# Nanobody variants against YhbY

The target was the ribosome assembly RNA-binding protein YhbY from Gammaproteobacteria.

Target sequence: MSKYTNKQIRHLRSLAHERKPVVIIGDKGLTQGVVDEIKNALEIHELIKVKIRTEEREDRNEMINLITQRTGSTQVQLVGHIVTLFKRSKEAKIPLPKS

Starting nanobody, numbered sequentially along the chain: QWQLVESGGGLVQAGGSLRLSCTASGFDISNGALGWYRQTAGNEREWVAVILHRGKRLYADSVKGRFTISRDNAKNTVYLQMNSLKPEDTAVYYCAANDVGTNDESWGQGTPVTVSS

Modelled complex:
Amino acid sequence: MSKYTNKQIRHLRSLAHERKPVVIIGDKGLTQGVVDEIKNALEIHELIKVKIRTEEREDRNEMINLITQRTGSTQVQLVGHIVTLFKRSKEAKIPLPKS
Amino acid sequence: QWQLVESGGGLVQAGGSLRLSCTASGFDISNGALGWYRQTAGNEREWVAVILHRGKRLYADSVKGRFTISRDNAKNTVYLQMNSLKPEDTAVYYCAANDVGTNDESWGQGTPVTVSS
Repeated sequence: MSKYTNKQIRHLRSLAHERKPVVIIGDKGLTQGVVDEIKNALEIHELIKVKIRTEEREDRNEMINLITQRTGSTQVQLVGHIVTLFKRSKEAKIPLPKS
Repeated sequence: QWQLVESGGGLVQAGGSLRLSCTASGFDISNGALGWYRQTAGNEREWVAVILHRGKRLYADSVKGRFTISRDNAKNTVYLQMNSLKPEDTAVYYCAANDVGTNDESWGQGTPVTVSS
């Protein structure tokens, strides 16, 4: 069972449409500083975009899986090099549709 | 259930070297992303080095140029060669594996490393 319903994921994708990446993973790769930056952004915004500058799609997918595991977030969408991540903060700022 | 067992930790003088090993059972490491993490008391586990399924190696800034991750698929073992060790490298080091097909994650028990000044 996925953590969120298809309806909830579609809602999150809709909200993310106009958002810009707030974190870029570039030449330095995936560092603890980048992981911490993503955690902080998720707590503030709950729904963020991260740009990942790897050339190989399989490497990008593996990096995304590591990121979600280390930040406690969920992958909502991947379009090209931009992944959309969601994590409910303590304040639960973004309401989700029921089921 | 697959298992990871670390070895090679210990006490070493600053400037010295250690090689950590992590041997997997119940899982073929050629199917996964493998990594080394470390943890000091009161802190979250810190990412140190990862080797992705396709061989790309990623390092924390603090260890770049001093540590090298590698793997030997025939021995089902991943290594961390740690050179030019500093007291701030003192931590418990953990091996972790992520299966690329299932996204399942497994961790070793940890091996302590102490770098004396």

All structures and changes in binding described here were computed, and none was measured.

## CDR2 and CDR3 at the target's helix

The first design, H53G, was predicted to bind far more loosely than the starting nanobody, which remained the reference. In CDR2, H53 had made a backbone hydrogen bond to target E62, and with glycine there the complex could not be modelled reliably. Glycine can still make backbone bonds, so the cost may have come from a more flexible loop or from the missing side chain.

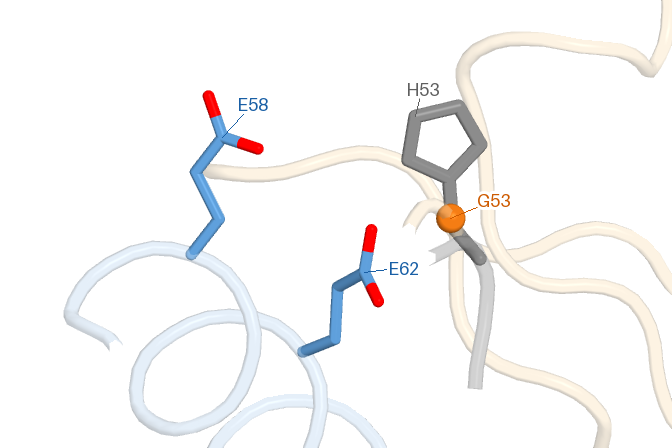
H53G beside target E58 and E62, with the old side chain in gray, the new residue in orange and the target's residues in blue. In every panel, a dashed line is a polar contact in that particular model; the text follows the consensus of the predictions, so the two can differ.

Owing to N98Y in CDR3, the predicted complex weakened greatly, and the mutation was dropped. The asparagine had hydrogen-bonded to target Q69, whereas the tyrosine variant found no convincing position on the target. An aromatic ring was probably too bulky for a site that suited a small amide.

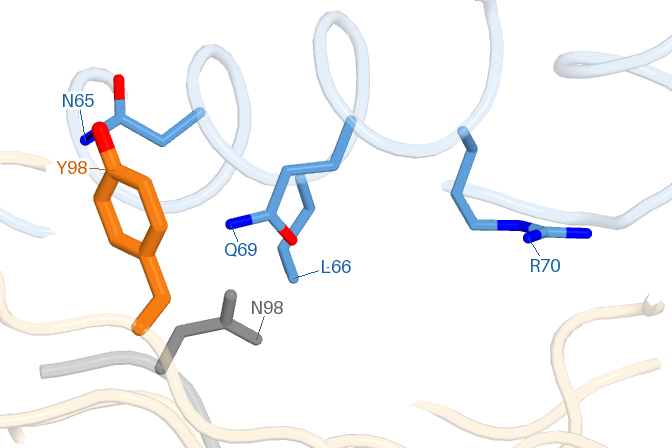
N98Y with target N65, L66, Q69 and R70.

The modelled interface after H53R was more stable, and this design became the reference. Arginine kept the backbone hydrogen bond to target E62 and added a salt bridge to target E58, while binder W47 gained contact with target L66. A long, positively charged side chain seemed well matched to this acidic stretch of helix, more so than a mostly neutral histidine or a glycine.

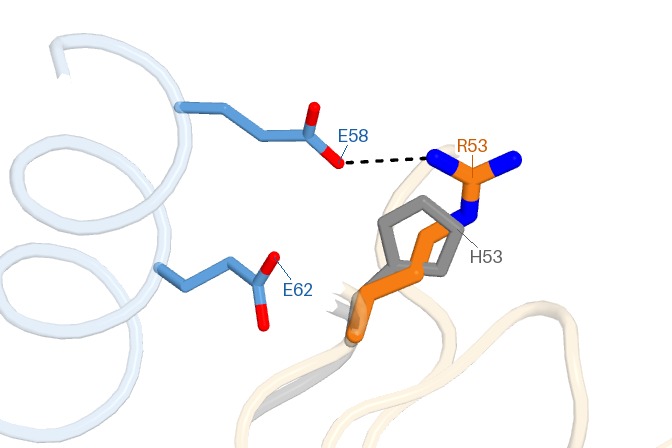
H53R with target E58 and E62.

Applied to the new reference, L52D in CDR2 strongly disfavored predicted binding and was not kept. Leucine had rested against target D59 and E62, but the aspartate variant gave no dependable model of the complex. The mutation removed nonpolar surface and put a negative charge beside two carboxylates, and either could have hurt.

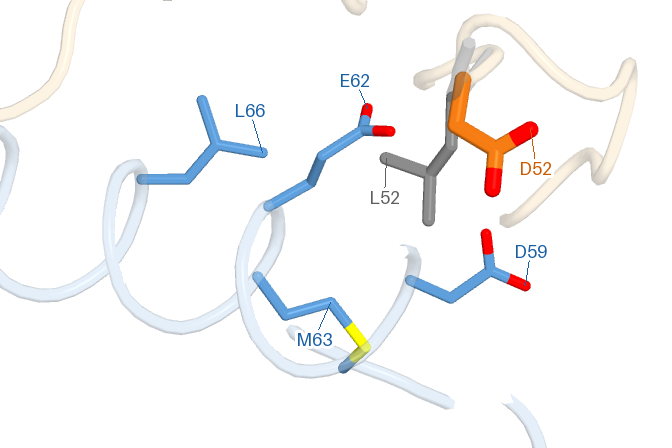
L52D laid onto the reference's pose, with target D59, E62, M63 and L66.

K56H, also in CDR2, produced much looser computed binding than the reference, so lysine stayed. It had lain against target D59, and with histidine the binder's placement became uncertain. The ring may have fitted poorly where a flexible chain had been, though there were no reliable new contacts to confirm that.

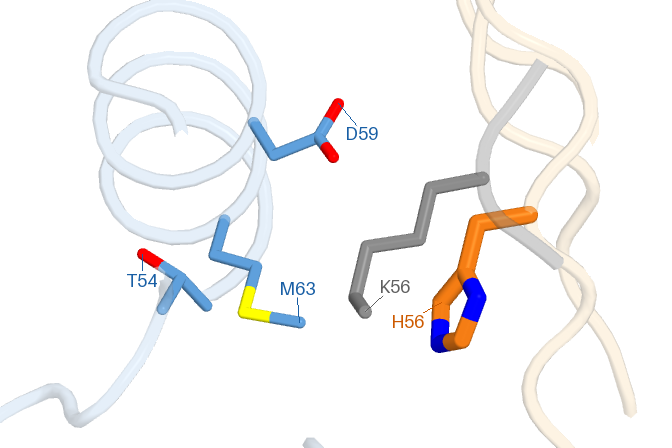
K56H with target T54, D59 and M63.

## CDR1 and CDR3

The N31T variant was predicted to bind about as strongly as the reference and was not carried forward. Neither residue at this CDR1 position made a lasting contact with the target. Elsewhere, binder R53 gained a salt bridge to target E62, while binder W107 lost its packing against target R70, shifts that may have offset each other.

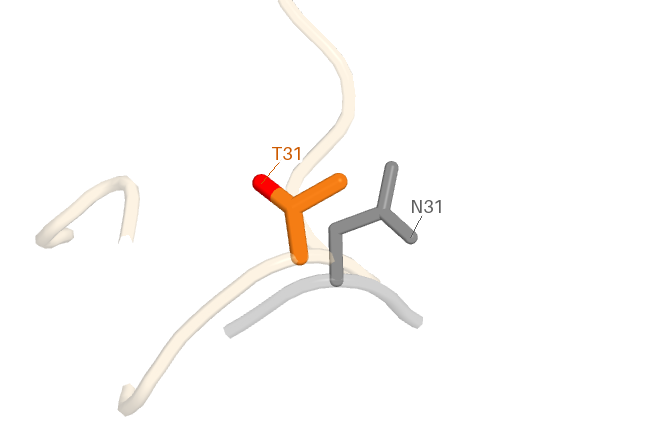
N31T, with no target residue near enough to draw.

As for N98Y, now tried with R53 in the binder, predicted binding was far looser and the reference stood. The asparagine's hydrogen bond to target Q69 again gave way to a poorly defined complex. The arginine in CDR2 apparently did nothing to make a ring acceptable here in CDR3.

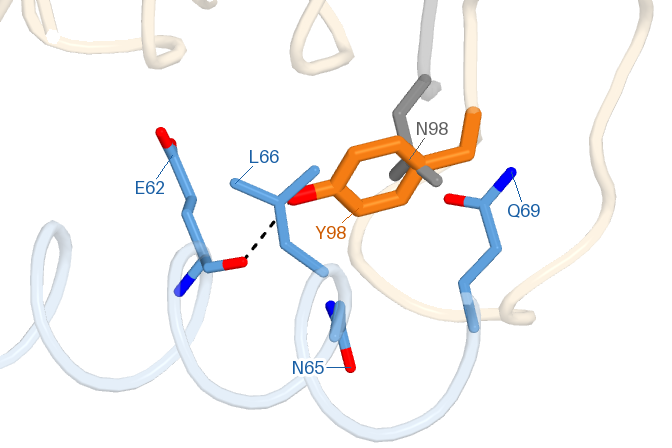
N98Y with target E62, N65, L66 and Q69.

With I29L in CDR1, the modelled complex strengthened, and the reference now carried both H53R and I29L. Neither isoleucine nor leucine touched the target consistently, so the contacts did not explain the gain. Moving the side chain's branch point might have helped the loop settle against the rest of the nanobody, but that was conjecture.

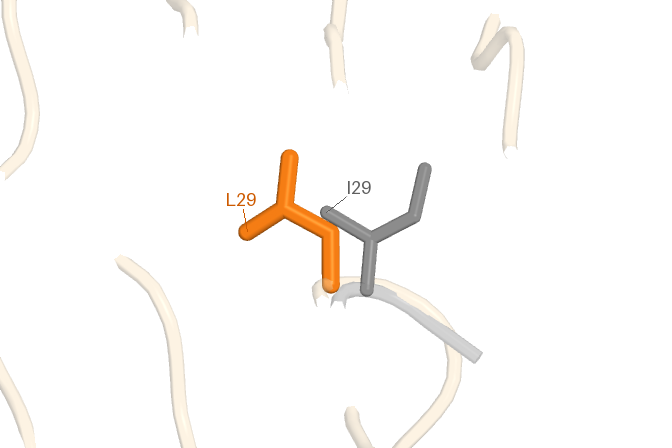
I29L, with no target residue close enough to show.

## Along the helix from target D59 to R70

After L52Q, the interface was predicted to be far less stable, and leucine was retained. In this reference it packed against target D59, E62 and M63, while the glutamine variant could not be placed with confidence. Glutamine is neutral, so charge repulsion could not account for both this result and that of L52D. More likely, the site needed a hydrophobic group against the methionine and the nonpolar stems of the acidic side chains.

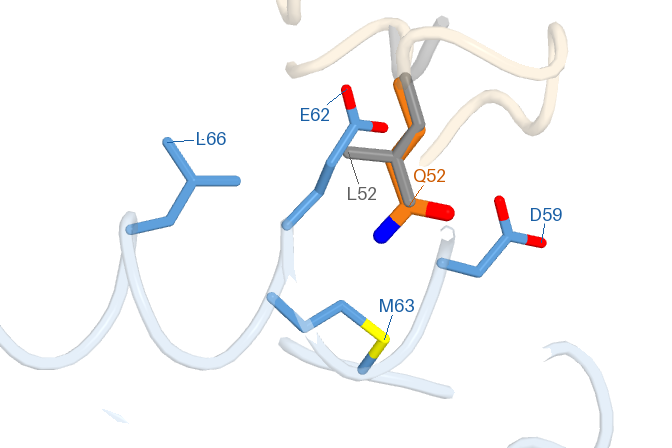
L52Q superimposed on the reference's pose, with target D59, E62, M63 and L66.

Introduced into the reference's CDR3, E105A heavily disfavored computed binding and was discarded. The glutamate had leaned on target Q69 and formed a salt bridge with target R70, and alanine held on to neither. Binder W47 also traded contact with target Q32 for T31. The simplest reading was that a methyl group lacked both the reach and the charge to engage the target's arginine.

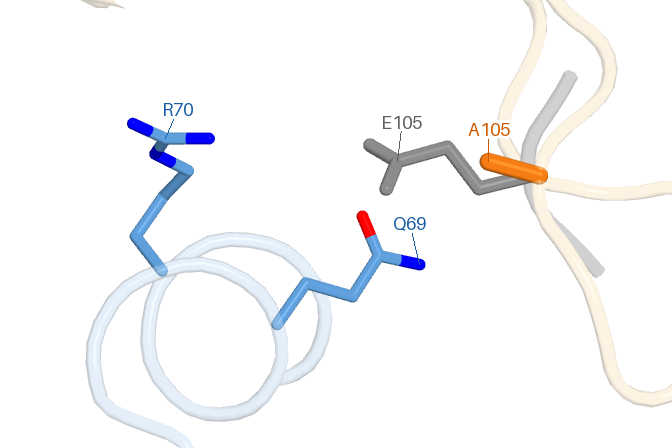
E105A with target Q69 and R70.

Compared with the reference, L52N gave much looser predicted binding and was set aside. Leucine's packing against target D59, E62 and M63 had no counterpart in the variant, whose binding mode was unresolved. Asparagine is close to leucine in size, which pointed to polarity as the fault shared by all three replacements.

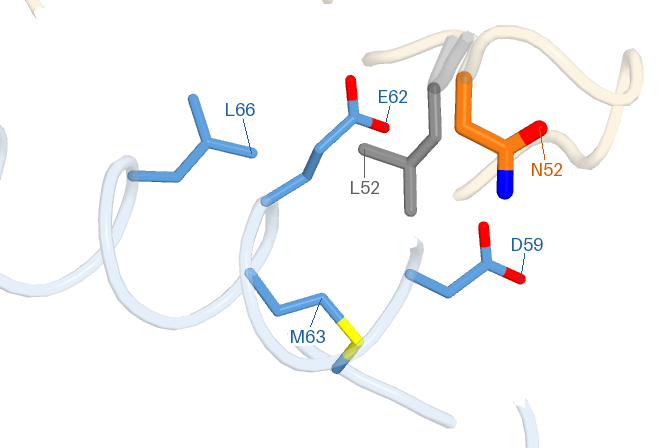
L52N overlaid on the reference's pose, with target D59, E62, M63 and L66.

## CDR2 and the target's loops

The L58F variant appeared in the predictions to bind far more strongly than the reference, and it took over that role with H53R and I29L retained. Leucine at this CDR2 position had only grazed target G29, L30 and M63, whereas phenylalanine packed against all three. The larger, flat ring plausibly filled space between the target's loop and its helix.

The contacts of CDR3 shifted too. Binder V100 gained a backbone hydrogen bond to target N65, binder N103 gained a hydrogen bond to target T68, and binder N98 lost its bond to target Q69.

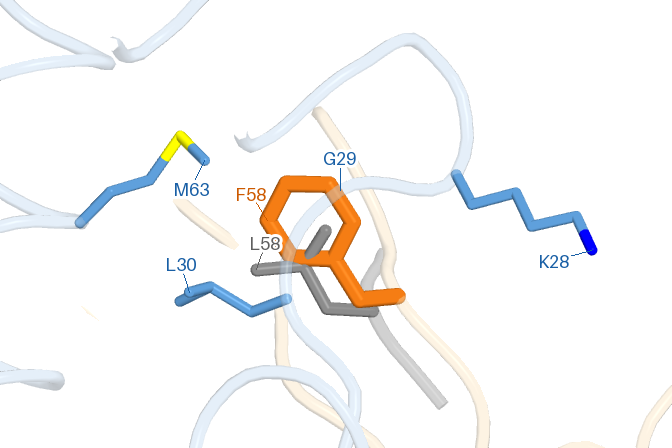
L58F with target K28, G29, L30 and M63.

With K56V, the binder was expected to hold the target about as well as the reference did, and the mutation was not adopted. Lysine by now only brushed target T54 and D59, and valine only brushed D59. Binder R54 gained a salt bridge to target D59, while binder E44 lost one to target K39. A positive charge at binder position 56 thus seemed dispensable here, and the earlier cost of histidine may have reflected its shape or the different reference.

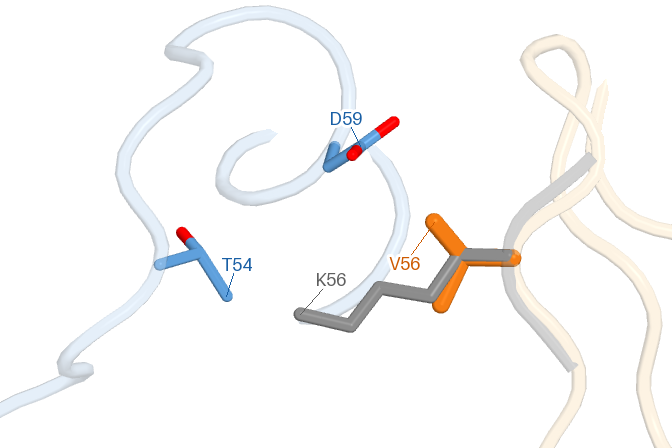
K56V with target T54 and D59.

## Polar side chains across the CDRs

When N98Y was made in the F58-bearing binder, the computed complex weakened sharply, so asparagine stayed. It had been hydrogen-bonded to target N65, and the tyrosine instead lay against target L66 and Q69. Meanwhile binder Y37 lost its hydrogen bond to target R70, and binder R53 and N103 lost their packing against target E62 and N65, respectively. The ring seemed to make its own contacts at the expense of others, consistent with too much bulk in all three backgrounds.

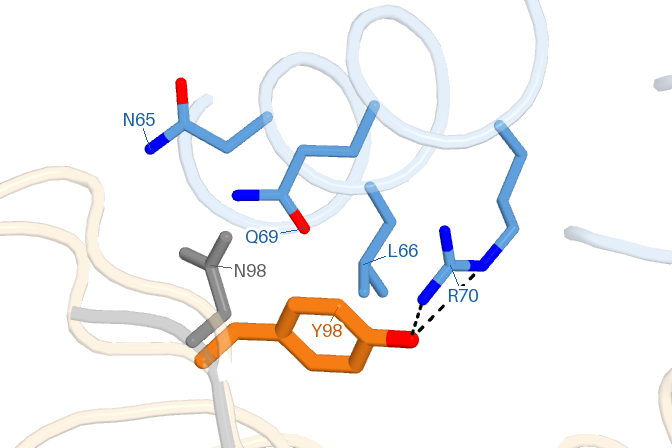
N98Y beside target N65, L66, Q69 and R70.

The predicted interface after R54Y in CDR2 was much less stable, and arginine was kept. It had stretched along target E56, E58 and D59, forming a salt bridge with E56. Tyrosine engaged only target E58, through packing and a hydrogen bond, and binder R53 no longer packed against target E62. A neutral ring was probably a poor substitute for a flexible cation among so many carboxylates.

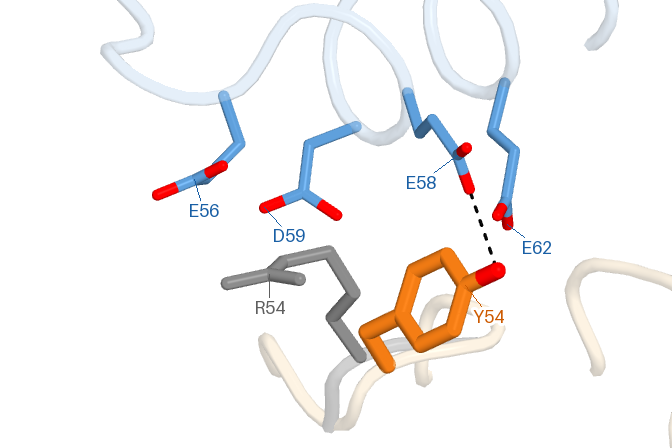
R54Y with target E56, E58, D59 and E62.

Applied to the reference, N31R was about neutral for predicted binding and was not taken up. Like asparagine and threonine, arginine at this CDR1 position found no steady partner on the target. The salt bridge from binder E44 to target K39 disappeared at no evident cost, as it had with K56V, suggesting that it contributed little.

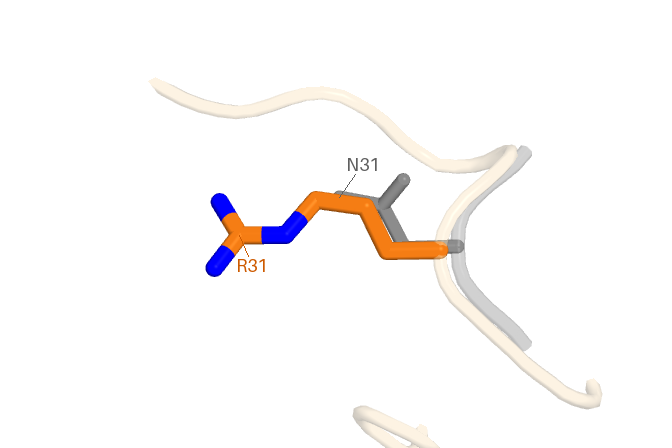
N31R, with no target residue within drawing distance.

## The whole interface

The best design combined I29L, H53R and L58F. It was predicted to bind far better than the starting nanobody, and its interface was modelled with confidence.

Final sequence: QWQLVESGGGLVQAGGSLRLSCTASGFDLSNGALGWYRQTAGNEREWVAVILRRGKRFYADSVKGRFTISRDNAKNTVYLQMNSLKPEDTAVYYCAANDVGTNDESWGQGTPVTVSS

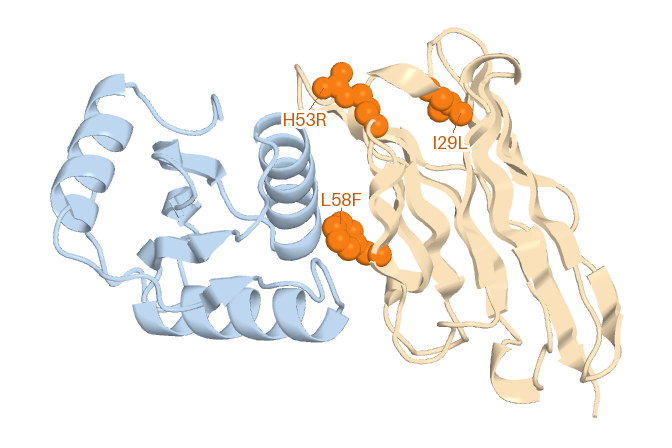
The whole final complex, with the target in pale blue, the binder in pale orange and the side chains that differ from the start as orange spheres.

The predictions favored a CDR2 that combined positive charge with hydrophobic packing. Arginines at binder positions 53 and 54 suited the acidic patch of target E56, E58, D59 and E62. Binder position 52 preferred leucine against target D59, E62 and M63, and position 58 preferred phenylalanine, large enough to span target G29, L30 and M63.

In CDR3, they favored a small amide at position 98, near target N65 and Q69, and a glutamate at 105 to pair with target R70. Binder framework residues Y37, W47 and W107 also surrounded that arginine, and binder V100 and N103 lined the helix, although none of these was varied. Away from direct contact, leucine was preferred at binder position 29, while position 31 tolerated both replacements tried.

The changes to avoid, by these predictions, were all in the binder's CDR2 and CDR3: a polar residue at 52, glycine at 53, histidine at 56, tyrosine at 54 or 98, and loss of the glutamate at 105.